Changing a minibinder against an Acetobacter OmpA-like domain-containing protein

Target sequence: MAFHFVPQSDQLSSGQEGELDKIVRKRPNGPLVIRGFGDAASLSAQDQSDAVRLGLLRAKRLASELSKRGVPAPTITVRSDAFGTGAKVIVP

Starting binder sequence: MEEMLRKMRELAEWIAEDLGIEYVRTERVVEETDEKGRLVRFLIAEIRPKNGKPVPFSPLPEEDGPSVEIRYSPDGSNVGVRIVHRKVIEN

The predicted pose of the binder on its target:
Amino acid sequence: MAFHFVPQSDQLSSGQEGELDKIVRKRPNGPLVIRGFGDAASLSAQDQSDAVRLGLLRAKRLASELSKRGVPAPTITVRSDAFGTGAKVIVP
Amino acid sequence: MEEMLRKMRELAEWIAEDLGIEYVRTERVVEETDEKGRLVRFLIAEIRPKNGKPVPFSPLPEEDGPSVEIRYSPDGSNVGVRIVHRKVIEN
Repeated sequence: MAFHFVPQSDQLSSGQEGELDKIVRKRPNGPLVIRGFGDAASLSAQDQSDAVRLGLLRAKRLASELSKRGVPAPTITVRSDAFGTGAKVIVP
Repeated sequence: MEEMLRKMRELAEWIAEDLGIEYVRTERVVEETDEKGRLVRFLIAEIRPKNGKPVPFSPLPEEDGPSVEIRYSPDGSNVGVRIVHRKVIEN
């Protein structure tokens, strides 16, 4: 399930609360995987590093939103990738 | 390569502070040939709590660039962080 953010930010775009609720209702009591993507613009070491940090912040934002809804933090795997945008929540 | 390793170390420290752990860190370089005969280099840094057991991670990424995985052991008692930078060296 894909999620959208304000460009270059870890702020979720509005109107996605229903998708978070669907994940909570439908998840098994097993693990979730969250992949955050960092909007990398170039192959330079600095841009890739900044992007991986952004992807991680995006994944952690979604992890926080799921934890508020009762998902235990140890069941969440967080991943970050520099290239791409937004984030995805994966129910294995 | 040296600049990317420095960035990976900075990232590891930032993550460790966020997790609030005293940690051990390992670094290694793995070189492989992909299905197309291209040389691929992985720079790998792994972090776990001091006295923590290693956590199994997903297979190494198939896409170039940096990635991070933060994962707990199944019982939640251990956490692991893996930072990987994949780069094709020959095209």

Every structure and every effect on binding described here comes from computation, not from an experiment.

Round 1. Is a variant with D64G and V68T predicted to outperform the starting design at binding?

Result: No, it is predicted to underperform, and both changes are dropped. Binder V68, in strand 3, packs against target V52 and shares a backbone hydrogen bond with target S80. Threonine keeps that bond but leans on target L56 instead, bringing a hydroxyl to a nonpolar surface. In the preceding loop, glycine loses the faint contact that D64 makes with target F83. Either change could be responsible.

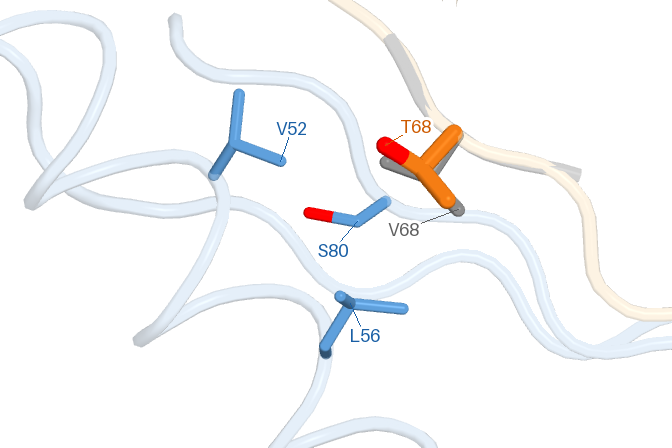
V68T beside target V52, L56 and S80, with the old side chain in gray, the new one in orange and target residues in blue, as in all the close-ups. These views use one predicted model apiece and draw its polar contacts as dashes; the text follows the consensus of the predictions, so the two can differ.

Round 2. What is the expected binding outcome of E3M with Y72R?

Result: Probably unchanged binding, so the starting design stays. Binder position 3, in helix 1, rests on target A45 as either glutamate or methionine. Position 72, in strand 3, rests on target P74 as either tyrosine or arginine. The carbon chains of the new residues can plausibly supply these simple contacts.

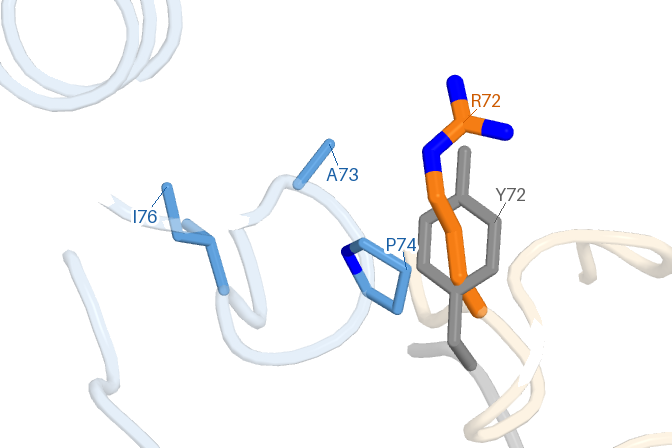
Y72R with target A73, P74 and I76.

Round 3. If I70F were adopted, would it be worth keeping for binding?

Result: No, predicted binding declines, and isoleucine stays. Binder I70, in strand 3, packs against L56 on a target helix while its backbone hydrogen-bonds to V78 on a target strand. Phenylalanine keeps the bond, but its ring lies against V78 instead of L56. A compact, branched side chain seems to fit between helix and strand better than a broad ring.

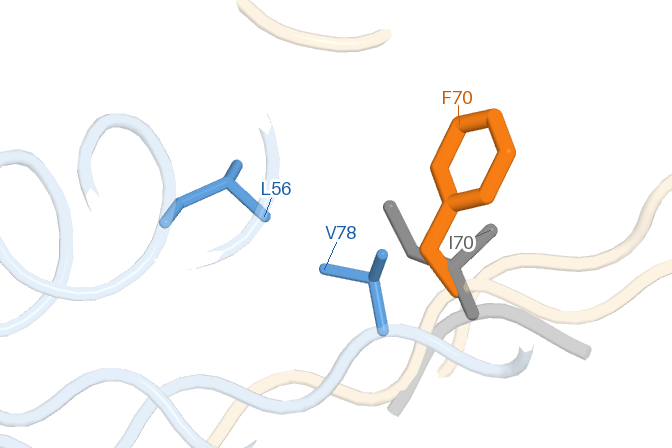
I70F with target L56 and V78.

Round 4. Following S58G and H85Y, how does the binder compare with the best design so far?

Result: It is predicted to bind better, and both changes are carried forward. Binder position 58, in a loop, has no lasting contact with the target before or after. Position 85, in strand 4, only grazes target Q48 as either histidine or tyrosine. The contacts do not explain the gain, and neither change can be singled out.

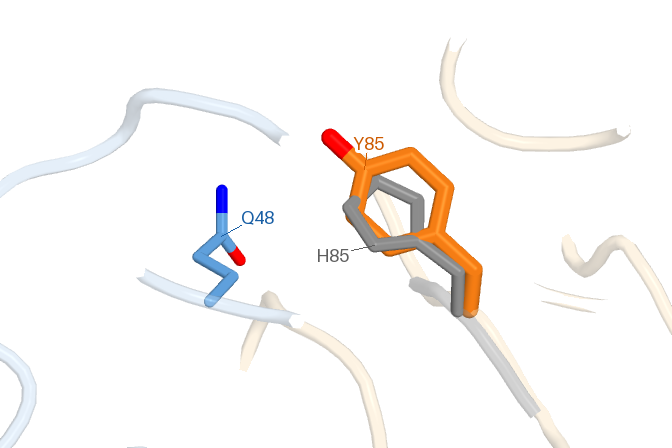
H85Y with target Q48.

Round 5. Do L11F and S67L leave the binder's predicted affinity intact?

Result: No, predicted affinity drops, and neither is kept. In binder helix 1, L11 only brushes target V52 and R53, whereas phenylalanine packs against both and against L56. In strand 3, S67 lightly touches target V52, S80 and D81, whereas leucine settles against R79. More contact is not always better: the ring may crowd the target helix, or leucine may suit its charged surroundings poorly.

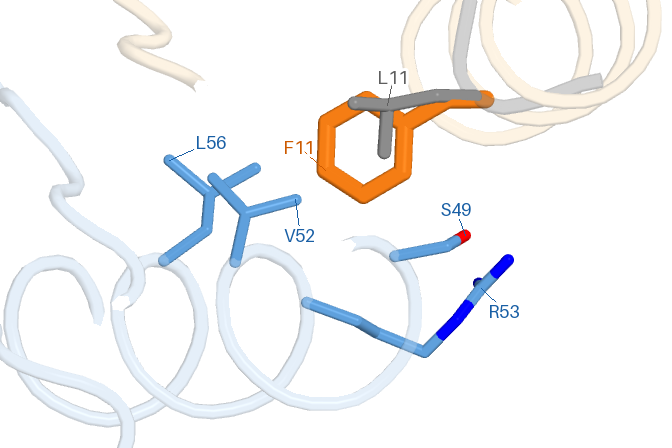
L11F with target S49, V52, R53 and L56.

Round 6. True or false: with F57L and Y72W, the binder is no longer predicted to bind as well as the best design so far.

Result: False; it is predicted to bind better, and both changes are carried forward. Binder loop position 57 makes no persistent target contact with either side chain. Tryptophan at 72 packs against target P74, as tyrosine does, and binder L11 now packs against target V52. The larger ring may cover the proline better, but the loop change could also contribute by adjusting the binder's fold.

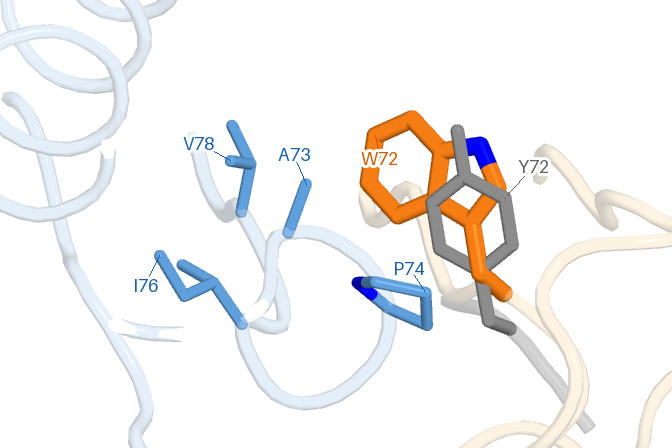
Y72W with target A73, P74, I76 and V78.

Round 7. Is the binder's P74F variant predicted to outperform the best design so far?

Result: No, they are predicted to perform alike, and proline stays. Binder position 74 lies in a loop and hardly reaches the target's own P74, with either residue. A large hydrophobic ring apparently has little to offer at such a distance.

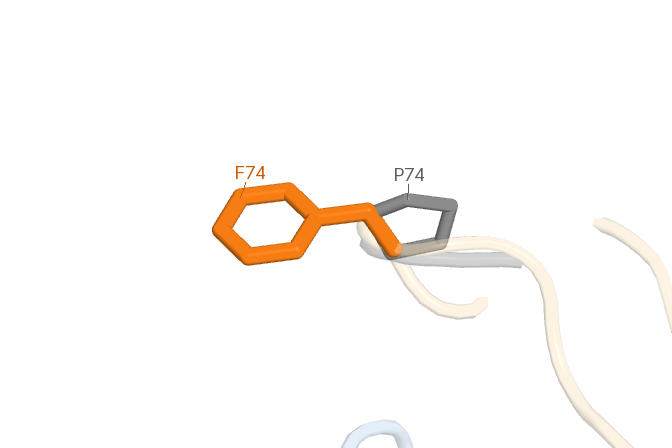
Binder P74F, with no target residue near enough to be drawn.

Round 8. What is the expected binding outcome of W14S?

Result: Probably unchanged binding, and tryptophan stays. Binder W14, in helix 1, covers target R53, L56 and L57. Serine keeps only a slight touch on R53, and binder L11 loses its packing against target V52. The contacts do not explain why so much can be lost at no clear cost, but the large ring appears dispensable.

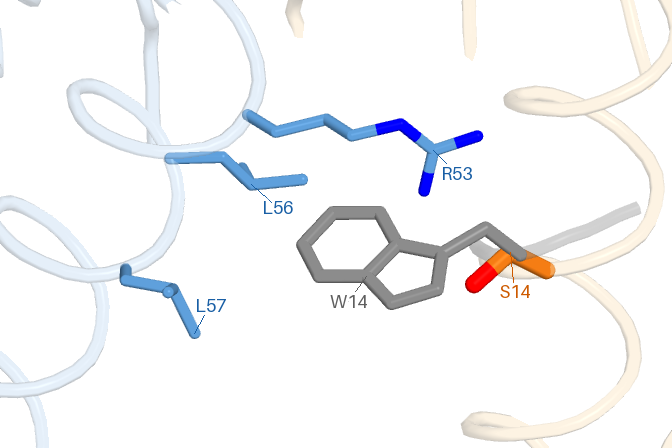
W14S with target R53, L56 and L57.

Round 9. If G65S and E69Q were adopted, would they be worth keeping for binding?

Result: No, predicted binding declines, and both are set aside. Binder G65, in the loop before strand 3, skims target Q48 and F83. Serine packs against F83 and hydrogen-bonds to the backbone of target A82 and F83, while neighboring binder P66 gains contact with F83 and loses target V52. In strand 3, position 69 lies against target T77 and R79 before and after, but glutamine lacks the negative charge that complements arginine. Either the shift at P66 or the lost charge might outweigh the new bonds.

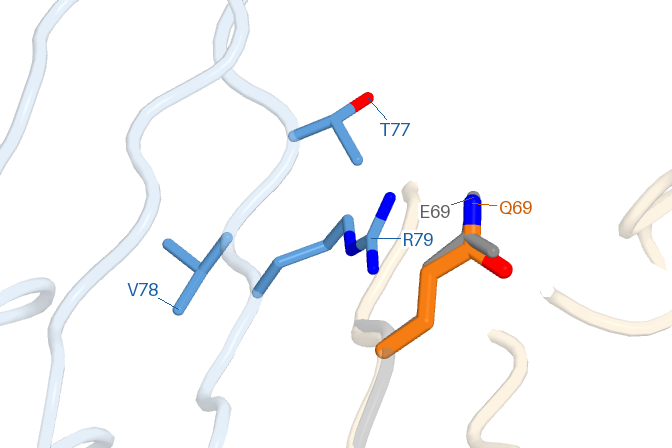
E69Q with target T77, V78 and R79.

Round 10. Following W14L and D64V, how does the binder compare with the best design so far?

Result: It is predicted to bind worse, and neither change is kept. Leucine at binder position 14 gives up the packing against target R53, L56 and L57 and merely grazes R53, while binder L11 again loses target V52. Valine at loop position 64 brushes target L43 as well as the F83 that aspartate brushes. Since W14S has similar losses without a clear penalty, suspicion falls on replacing D64, which also changes in round 1, though never alone.

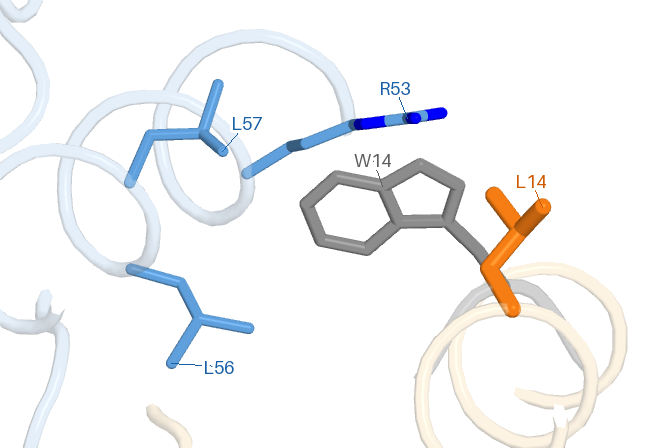
W14L with target R53, L56 and L57.

Round 11. Does P66L leave the binder's predicted affinity where it is?

Result: No, predicted affinity rises greatly, and the change is carried forward. Binder P66, in strand 3, packs against target Q48, V52 and A82 and shares a backbone hydrogen bond with A82. Leucine keeps that bond, packs against Q48, S49 and V52, and adds a hydrogen bond from its own backbone to Q48. Proline has no backbone NH to donate, so freeing this group is a plausible source of the gain.

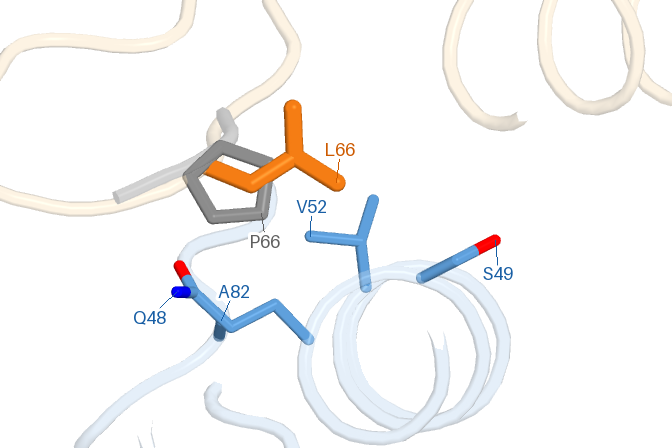
P66L with target Q48, S49, V52 and A82.

Round 12. True or false: with M4Q and Y85Q, the binder is no longer predicted to bind as well as the best design so far.

Result: False; it is predicted to bind about as well, and the changes are not adopted. In binder helix 1, glutamine at 4 loosens the packing that methionine makes against target A45. In strand 4, glutamine at 85 hydrogen-bonds to target Q48, which tyrosine only grazes. The effects may cancel, or both may be small.

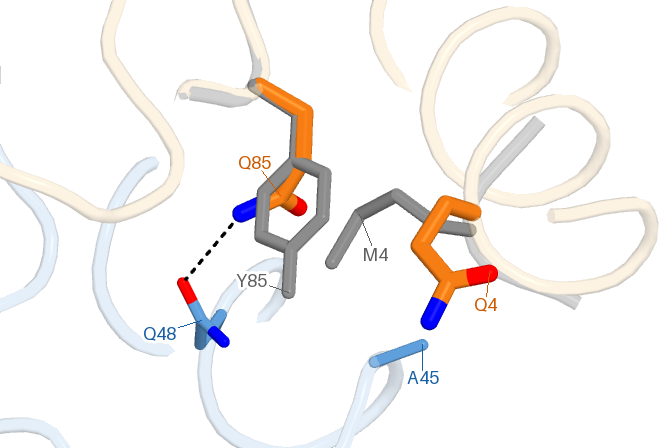
M4Q and Y85Q with target A45 and Q48.

Round 13. Is a variant with L11M and L66G predicted to outperform the best design so far?

Result: No, they are predicted to perform alike, and both leucines stay. Methionine at binder position 11 keeps target V52 and adds R53. Glycine at 66 loses the packing against target Q48, S49 and V52, yet its backbone still bonds to Q48 and A82. Elsewhere, binder Y85 packs against Q48 and hydrogen-bonds to the backbone of target L43, while binder K7 loses target A45. This supports the idea that the backbone matters most at 66, although the new contacts may be compensating.

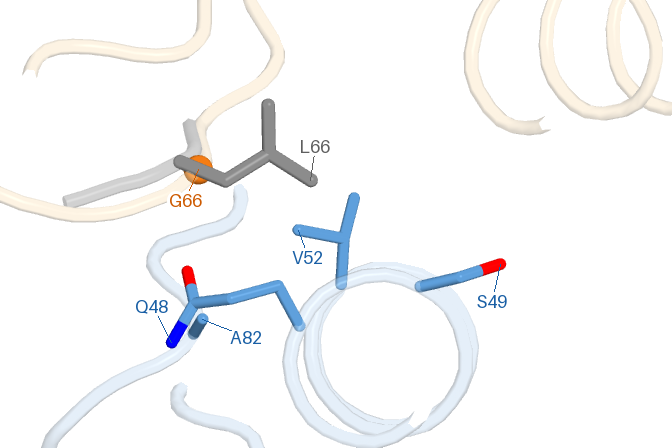
L66G with target Q48, S49, V52 and A82.

Round 14. What is the expected binding outcome of V68A with W72R?

Result: Probably greatly diminished binding, and both changes are dropped. The variant cannot be placed on the target with confidence, so its contacts are unknown. In the best design so far, binder V68 packs against target V52 and L56 and pairs its backbone with S80, while binder W72 rests on target P74. Arginine at 72 is tolerated in round 2, which points toward alanine being too small at 68, though losing tryptophan may also matter.

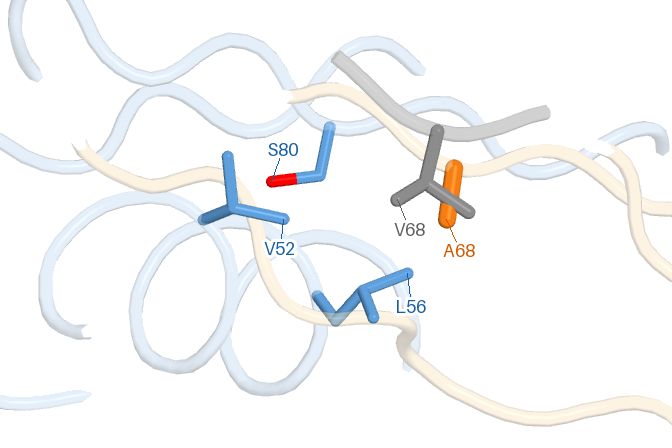
V68A, with the variant laid onto the earlier design's pose, beside target V52, L56 and S80.

Round 15. If K7R and I70F were adopted, would they be worth keeping for binding?

Result: No, predicted binding declines sharply, and neither is kept. In binder helix 1, arginine at 7 reproduces lysine's packing against target A45, Q46 and S49 and its hydrogen bond to Q46. Phenylalanine at 70 keeps the backbone bond to target V78 and again adds packing against it. Because I70F is unfavorable alone in round 3, it is the likelier cause, though the contacts do not explain the size of the drop.

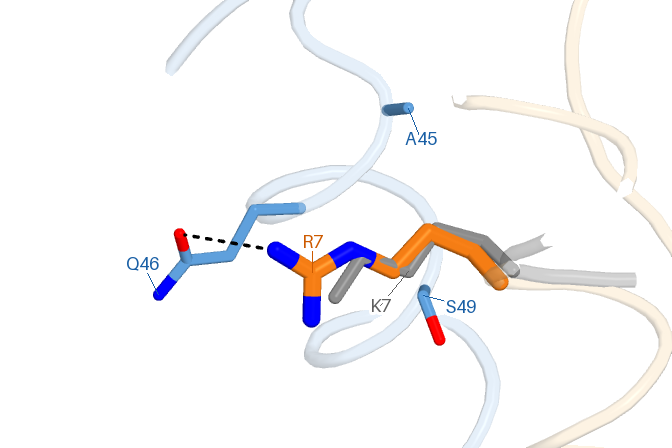
K7R with target A45, Q46 and S49.

Round 16. Following E63D and L66Y, how does the binder compare with the best design so far?

Result: It is predicted to bind worse, and both are set aside. Binder E63, in a loop, forms a salt bridge with target R35, which the shorter aspartate loses. Tyrosine at 66 retains the backbone bonds and the packing against target Q48 and V52 but loses S49, while binder L11 gains target R53. The broken salt bridge is a plausible cause, as is the ring's bulk.

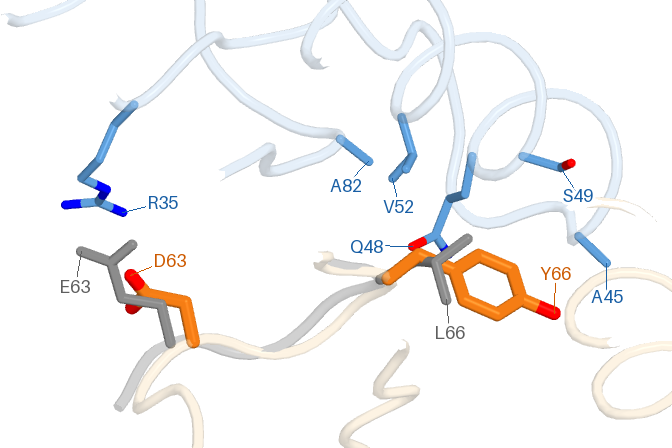
L66Y and E63D with target R35, A45, Q48, S49, V52 and A82.

Round 17. Do E3F and K7R leave the binder's predicted affinity intact?

Result: Yes, predicted affinity is about the same, and the best design so far stays. In binder helix 1, phenylalanine at 3 only brushes target A45, against which glutamate packs. Arginine at 7 keeps the packing against target A45, Q46 and S49, this time without the hydrogen bond to Q46. That bond seems inessential, and the tolerance of arginine further implicates I70F in round 15.

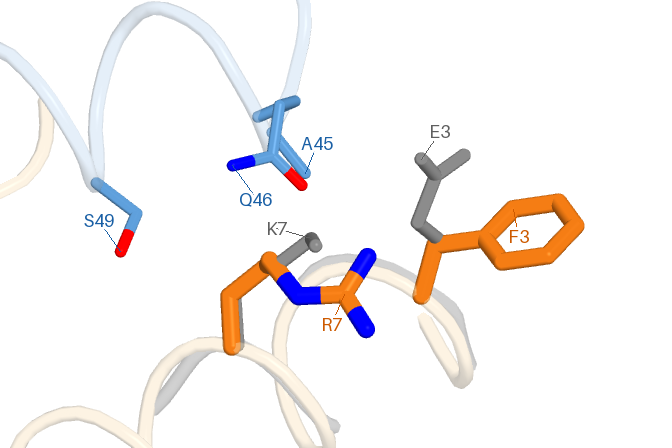
K7R and E3F with target A45, Q46 and S49.

The best design overall comes from round 11 and carries F57L, S58G, P66L, Y72W and H85Y. It is predicted to bind far better than the starting design, with a confidently modelled interface.

Final binder sequence: MEEMLRKMRELAEWIAEDLGIEYVRTERVVEETDEKGRLVRFLIAEIRPKNGKPVPLGPLPEEDGLSVEIRWSPDGSNVGVRIVYRKVIEN

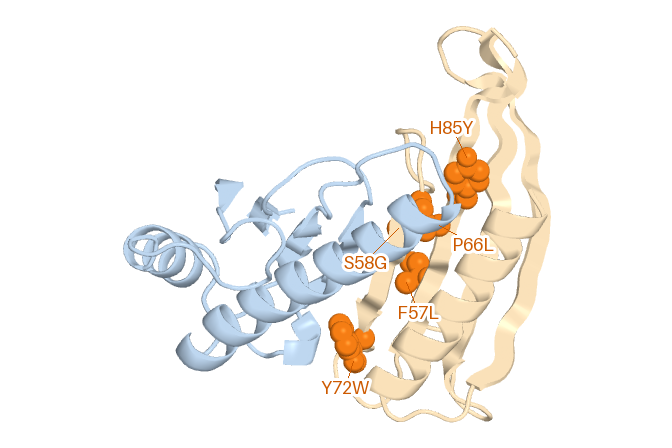
The whole final complex, with the target in pale blue, the binder in pale orange and side chains that differ from the start as orange spheres.

The predictions favor a binder whose strand 3 carries the interface, with the backbone at 66, 68 and 70 bonding to target A82, S80 and V78. Position 66 does best with a backbone NH available for target Q48, and leucine there is much preferred to proline. Branched hydrophobic residues suit the other two: valine at 68 against target V52 and L56, and isoleucine at 70. Tryptophan at 72 fits against target P74, though its gain is shared with F57L. The acidic binder residues E63, D64 and E69 look worth keeping, with E63 reaching target R35 and E69 beside R79, but each is changed only in a pair.

Binder helix 1 covers the target helix from A45 to K60, with a salt bridge from binder D18 to K60, and appears more forgiving at positions 3, 4, 7 and 14. The predictions argue most clearly against proline at 66 and phenylalanine at 70, and more tentatively against a smaller or polar residue at 68 and added bulk at both 11 and 67.